# A nanobody against a helical cytoplasmic protein from Enterobacteriaceae

An aspartate ends the target chain, placing an acidic side chain at the tip of a short loop. The target is a cytoplasmic protein from Enterobacteriaceae, or possibly one domain of it, and the rest of the site is largely helical. The binder was a nanobody of 117 residues. All structures were computed rather than measured, so every effect on binding described here is a prediction.

Target sequence: MNYPGNEELRMDIARLANDVNELHQRIKLLEQKYRWDSDSLVHGLAGQTLRIAEISCSTLHQQIYELDLVFSD

Starting nanobody: QVQLQESGGGLVQAGGSLRLSCAASGSISGIRSYGWYRQAPGKQRELVAVISRKTGSYADSVKGRFTISRDNAKNTVYLQMDSLRPEDTAVYYCNALERHIFFTNYWGQGTQVTVSS

Predicted complex (target, then binder):
């Protein structure tokens, strides 16, 4: 059943799910890049911060995933 | 690991029709939805249509003209494009989202659609 507002929401959430996944992948790659870098304090702090950021993004990713599941038939 | 391969693009006159295909292969049992995006030169990629199991949803700009469908036996997603307009000219990309808690999205390489006036 298609309601005008419902279809637009479906598209918005599908779009958002893709965007969150791509952001999550970018954060993962950056965390991996600096996780193994022990040359400087700044790089080490960046790696630690990126690990925390990746965890936060995974929570966001899960929340958007659960919302996207509402539109599964 | 999922691979997506688009086909069916080409040059068509305004008012004409094209059917795009997206063949999915690899570890596809985990895919929850497929979508078609398009990107015109100088513009951001935009979502055109999305399908979960059965129900398609569409951007306003293509409603009534485009139909997304899937054939699970062939692991193929289709975009039937009717009443094509010059503004539909773009590279069309197939997209898939996994059902897993940390979604991995997959993209095809794209197929060019050119609509001449």
């Amino acid at each position: 059943m298609n309601y005008p507002g419902n279809e637009e929401l479906r598209m918005d959430i599908a779009r958002l799910a893709n965007d969150v996944n791509e952001l999550h992948q970018r954060i993962k790659l950056l965390e991996q890049k600096y996780r193994w870098d022990s040359d400087s304090l700044v790089h080490g702090l960046a790696g630690q911060t990126l690990r925390i950021a990746e965890i936060s993004c995974s929570t966001l990713h899960q929340q958007i995933y659960e919302l996207d599941l509402v539109f599964s038939d | 690991q999922v691979q997506l391969q688009e086909s069916g693009g080409g040059l068509v006159q305004a008012g004409g029709s094209l059917r795009l295909s997206c063949a999915a292969s690899g570890s596809i049992s985990g895919i929850r939805s497929y979508g078609w995006y398009r990107q015109a030169p100088g513009k951001q990629r935009e979502l055109v249509a999305v399908i979960s199991r059965k129900t398609g949803s569409y951007a306003d700009s293509v409603k009534g003209r485009f139909t997304i469908s899937r054939d699970n036996a062939k692991n193929t997603v289709y975009l039937q494009m009717d009443s094509l307009r010059p503004e539909d000219t773009a590279v069309y990309y197939c997209n898939a989202l996994e059902r897993h808690i940390f979604f991995t999205n997959y993209w095809g390489q794209g197929t060019q659609v050119t609509v001449s006036s």

Residues are numbered sequentially along each chain, not by an antibody scheme. A script chose the edits, all in the nanobody, and each variant was compared with the parent sequence, meaning the best design at that point.

## The face of the first helix

With threonine in place of Val50 and glutamine in place of Leu97, the modelled interface deteriorated. Val50, in CDR2, had packed against the target's Arg10 and Ala14, and Leu97, in CDR3, against its Asn18. The variant had no reliable binding pose. Both edits put polar groups where nonpolar ones had met the helix, but their effects could not be separated.

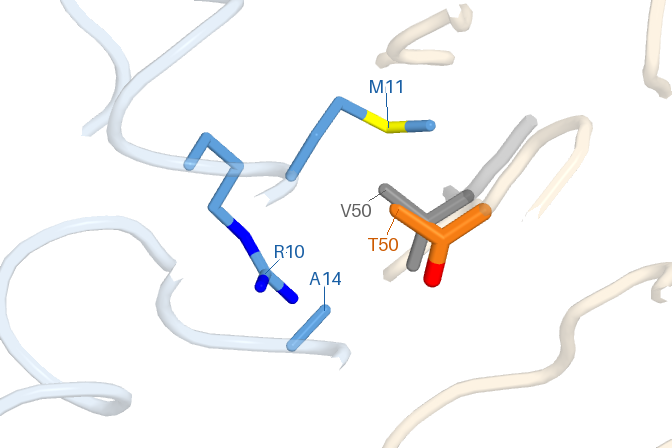
Threonine in place of Val50 near target Arg10, Met11 and Ala14, with the old side chain gray, the new one orange and target residues blue. In every panel, a dashed line is a polar contact in that particular model; the text counts only contacts that most of the models share.

Glycine in place of Leu97, tested alone, also made the modelled interface deteriorate. No convincing pose emerged. Glycine removes the side chain that lay against the target's Asn18 and loosens the backbone, so the loss may have reflected an empty space, a more mobile CDR3, or both.

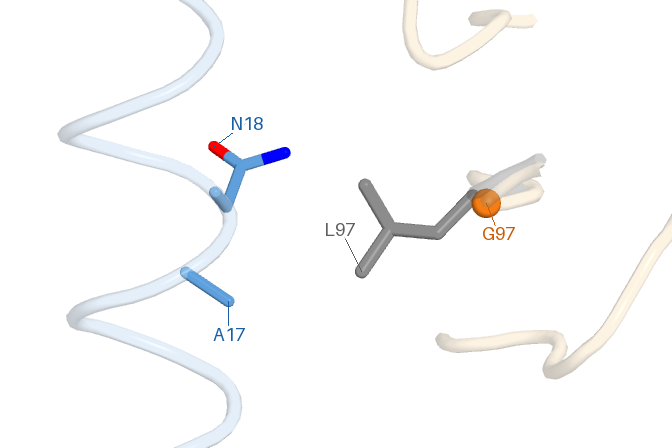
Glycine in place of Leu97, with target Ala17 and Asn18.

Threonine in place of Ala59 left the modelled interface much as it was. Either residue only grazed the target's Met11, suggesting a position at the margin of the site. Elsewhere, the nanobody's Arg53 and Lys54 lost contacts with target Asp73 at no evident cost.

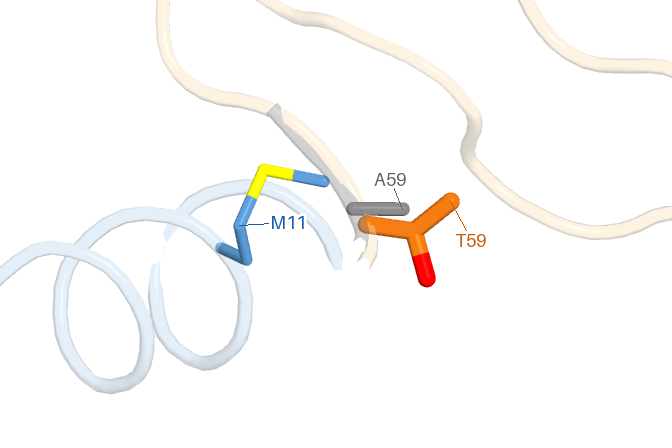
Threonine in place of Ala59, beside target Met11.

## CDR2 and the ends of the target chain

The next variant, with arginine in place of Thr55, produced no appreciable change. Threonine had hydrogen-bonded to the target's terminal Asp73 through both backbone and side chain. Arginine kept the backbone bond but formed no salt bridge, so a positive charge near this acidic residue did not guarantee pairing.

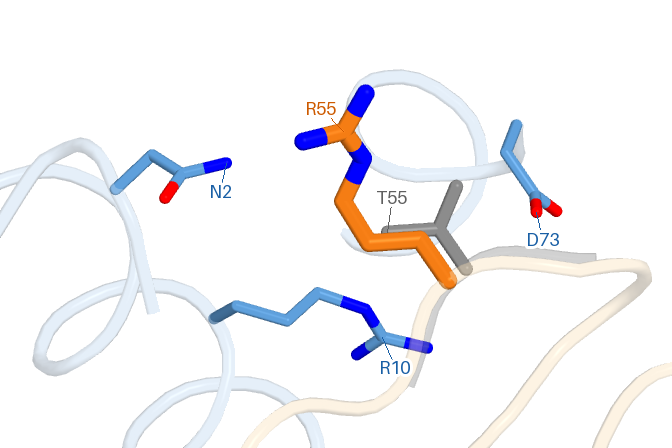
Arginine in place of Thr55, with target Asn2, Arg10 and Asp73.

When arginine in place of Val50 was combined with lysine in place of Tyr58, the modelled interface deteriorated sharply. The complex could no longer be placed with confidence. Tyr58 had bonded to the target's Glu7 through its backbone, which lysine could in principle also do. Arginine at position 50 brought bulk and positive charge toward target Arg10, a plausible cause, although the edits were not tested separately.

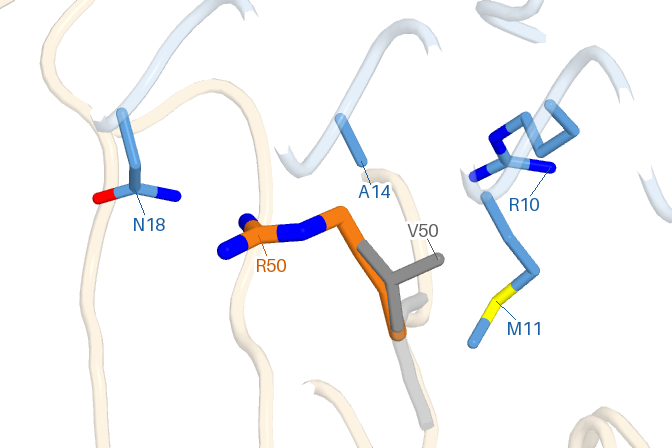
Arginine in place of Val50, with the variant laid onto the earlier design's pose near target Arg10, Met11, Ala14 and Asn18.

## Side chains along the helices

Leucine in place of Ile101, together with serine in place of Asn105, left the modelled interface essentially unchanged. Both isomers at position 101 merely brushed the target's Gln62. Asn105 had hydrogen-bonded to target Asn18, Asn21 and Glu22, whereas the shorter serine bonded only to Asn18 and still packed against Asn21. The fuller network therefore seemed dispensable.

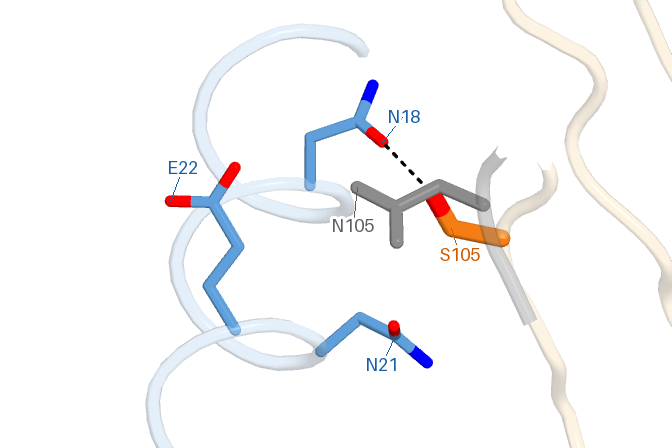
Serine in place of Asn105, with target Asn18, Asn21 and Glu22.

The modelled interface held steady with lysine in place of Arg32. This CDR1 arginine had formed a salt bridge with the target's Asp68, packed against it, and hydrogen-bonded to its backbone and to Ser72. Lysine retained only the salt bridge, suggesting that the charge was enough here.

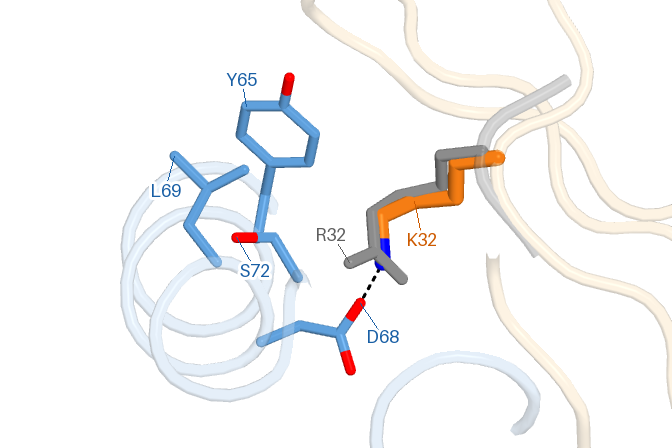
Lysine in place of Arg32, with target Tyr65, Asp68, Leu69 and Ser72.

Leucine in place of Ala59 made little difference. Despite its larger nonpolar surface, it made only glancing contact with the target's Met11, as alanine and threonine had. Added bulk apparently found nothing to fill.

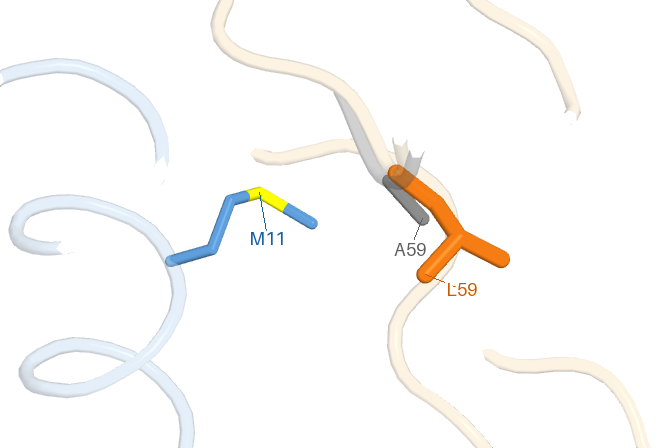
Leucine in place of Ala59, beside target Met11.

Glutamine in place of Thr104 was similarly neutral. Threonine had skimmed the target's Asn21 and Gln25, and glutamine skimmed Asn21 alone. The longer amide gained no hydrogen bond, consistent with a side chain facing mainly solvent.

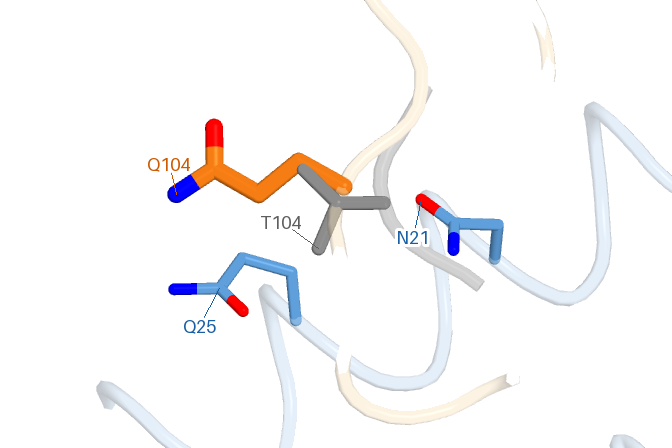
Glutamine in place of Thr104, with target Asn21 and Gln25.

With tyrosine in place of Phe102, the modelled interface neither improved nor deteriorated. Phenylalanine had rested against the target's His24 and Ser58, while tyrosine gave up that packing and only approached Lys28. New hydrogen bonds from nanobody Arg53 and Asn105 to the target backbone may have compensated.

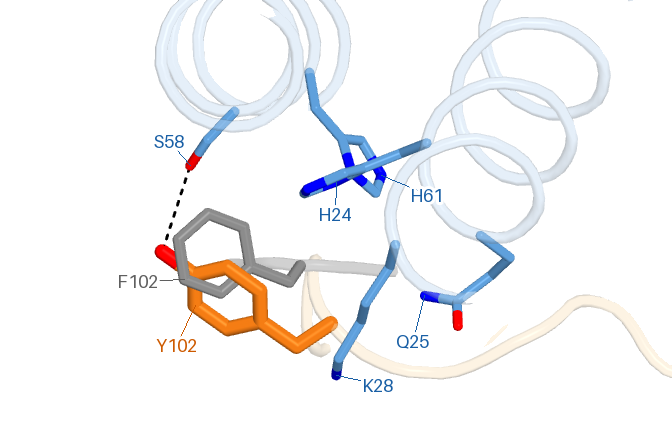
Tyrosine in place of Phe102, with target His24, Gln25, Lys28, Ser58 and His61.

## Around the terminal loop

Histidine in place of Lys54 had no clear effect. Both residues hydrogen-bonded to the target's Asp73 through their backbone, an interaction that does not require a particular side chain. The lysine's charge thus seemed to contribute little.

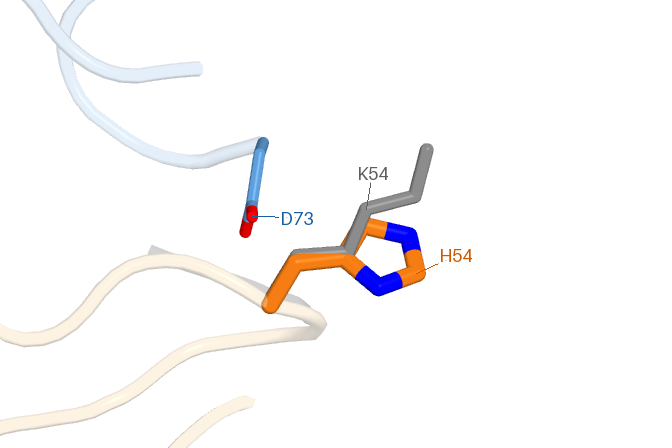
Histidine in place of Lys54, beside target Asp73.

Arginine in place of Ser52 improved the modelled interface, and this variant became the parent sequence. Serine had hydrogen-bonded to the target's Arg10 and to the backbone of Phe71. Arginine instead reached target Asp68 to form a salt bridge and packed against Phe71, gains that apparently outweighed the like charge of Arg10 nearby. The neighbouring contacts also rearranged: nanobody Arg32 and Arg53 gained bonds to the backbone of the target's terminal loop, while Arg53 and Lys54 lost their backbone bonds to Asp73.

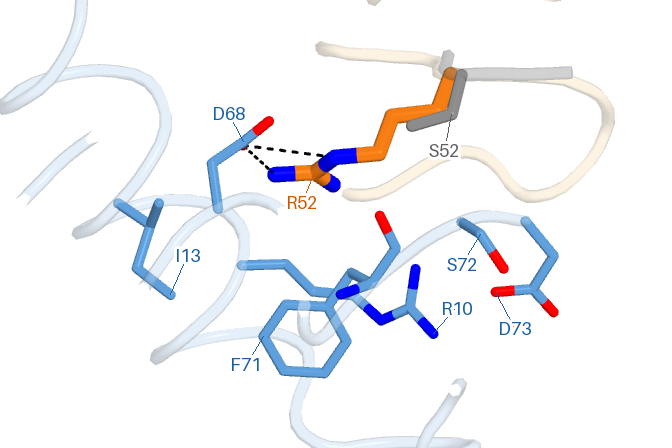
Arginine in place of Ser52, with target Arg10, Ile13, Asp68, Phe71, Ser72 and Asp73.

## Across the two helices

On this parent sequence, tryptophan in place of Phe103 left the modelled interface about level. Phenylalanine had spanned the helices, packing against the target's Ala17, His61, Ile64, Tyr65 and Asp68. Tryptophan kept Ala17, Tyr65 and Asp68 but lost the others, along with a backbone bond to His61. The larger ring seemed to be accommodated without fitting any better.

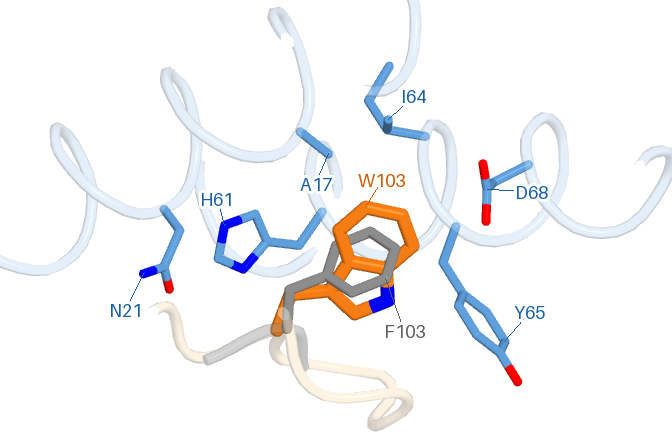
Tryptophan in place of Phe103, with target Ala17, Asn21, His61, Ile64, Tyr65 and Asp68.

The modelled interface deteriorated with phenylalanine in place of Val50. Valine had packed against the target's Ala14, and the aromatic variant yielded no dependable pose. Since phenylalanine is also nonpolar, size was the likely problem. Together with the threonine and arginine variants, this suggested a tight space suited to a small hydrophobic side chain.

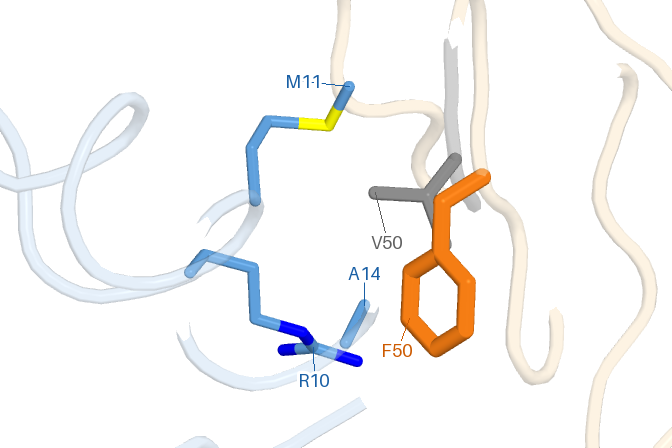
Phenylalanine in place of Val50, with target Arg10, Met11 and Ala14.

Aspartate in place of Asn105 caused a large deterioration. The hydrogen bonds to the target's Asn18, Asn21 and Glu22 gave way to a complex with no settled pose. Aspartate has nearly the shape of asparagine, and serine had been tolerated, so the likeliest explanation was the negative charge introduced beside target Glu22.

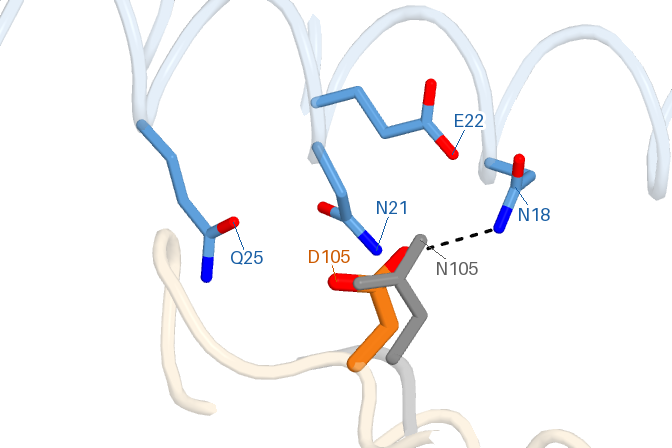
Aspartate in place of Asn105, with target Asn18, Asn21, Glu22 and Gln25.

With histidine in place of Ser33 and tyrosine in place of Arg99, the modelled interface improved, and both edits were carried forward. Ser33, in CDR1, had made no persistent contact, whereas histidine packed against the target's Ala14. Arg99, in CDR3, had hydrogen-bonded to and packed against target Tyr65. Tyrosine kept the packing, and nanobody Arg32 now also leaned on that ring. Added ring surface on both helices may have offset the bonds that nanobody Asn105 and Trp107 lost to target Glu22, but neither edit could be credited alone.

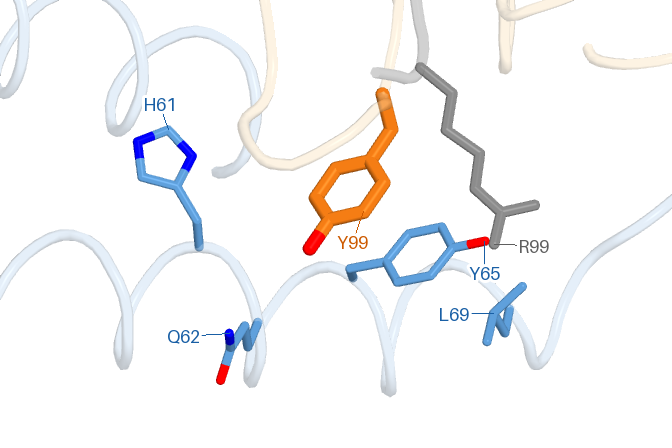
Tyrosine in place of Arg99, with target His61, Gln62, Tyr65 and Leu69.

## CDR3 near target Asn18 and Tyr65

Alanine in place of Asn105 improved the modelled interface and entered the parent sequence. Asparagine had packed against and hydrogen-bonded to the target's Asn18 and Asn21, which alanine scarcely reached. Meanwhile, nanobody Asn95 regained its hydrogen bond to Asn18 and Leu97 its packing there. The small, uncharged side chain may have let these neighbours settle against the helix, though serine had brought no such gain in an earlier background.

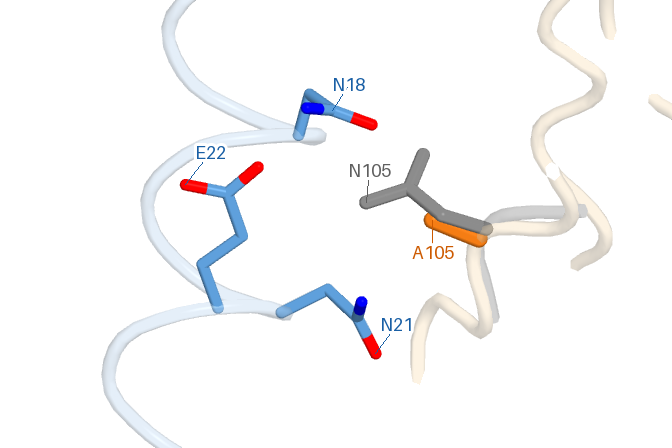
Alanine in place of Asn105, with target Asn18, Asn21 and Glu22.

Serine in place of Asn95, combined with arginine in place of Tyr99, made the modelled interface deteriorate severely. The shorter serine lost the hydrogen bond to the target's Asn18 and found no other steady partner. Arginine still packed against target Tyr65 and added Leu69, but nanobody Arg32 left Tyr65, and Lys54 and Thr55 lost backbone bonds to target Asp73. Earlier parents had carried Arg99, which cast suspicion on the serine without isolating its effect.

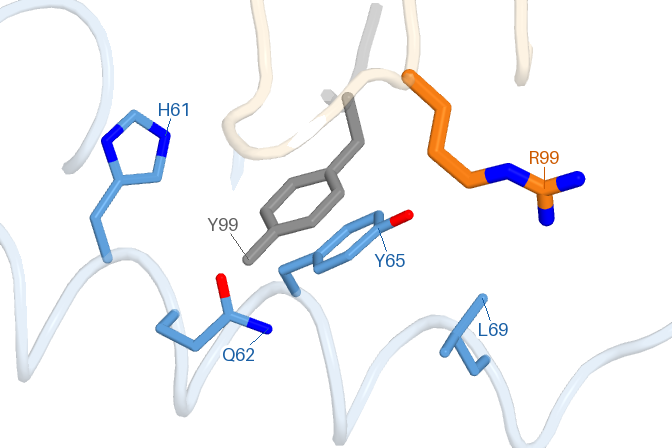
Arginine in place of Tyr99, with target His61, Gln62, Tyr65 and Leu69.

## What the target wants from a binder

The best design carried histidine in place of Ser33, arginine in place of Ser52, tyrosine in place of Arg99 and alanine in place of Asn105. Its modelled interface was confidently placed and greatly improved over the start.

Final nanobody: QVQLQESGGGLVQAGGSLRLSCAASGSISGIRHYGWYRQAPGKQRELVAVIRRKTGSYADSVKGRFTISRDNAKNTVYLQMDSLRPEDTAVYYCNALEYHIFFTAYWGQGTQVTVSS

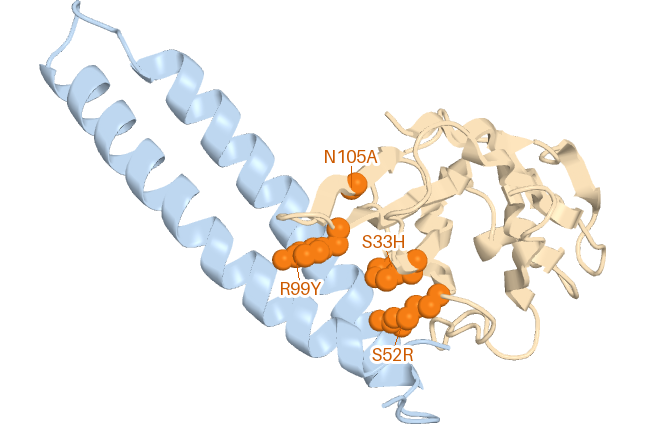
The whole final complex, with the target pale blue, the nanobody pale orange and the side chains that differ from the start as orange spheres.

Along the target's first helix, the predictions favored close packing: a compact valine at nanobody position 50 against Ala14, and leucine at 97 against Ala17 and Asn18. They also supported keeping the nanobody's Asn95 as a hydrogen-bond partner for target Asn18, with a small, uncharged residue at 105.

Across the helices, the favored design used rings. Its Phe103 bridged target Ala17, Ile64 and Tyr65, and its Phe102 lay against target His24, Ser58 and His61. Its His33 and Tyr99, beneficial as a pair, covered target Ala14 and Tyr65 respectively.

Near the target's end, the predictions favored positive side chains that reached Asp68, with arginine at nanobody position 52 and arginine or lysine at 32. Target Asp73 was held largely by the CDR2 backbone, and the substitutions at 54 and 55 gained nothing, as did those at the peripheral positions 59, 101 and 104.

The predictions argued against bulk, and probably polarity or charge, at nanobody position 50, against removing the side chain at 97, and against a negative charge at 105 beside target Glu22. Shortening the nanobody's Asn95 while restoring its Arg99 was also strongly disfavored.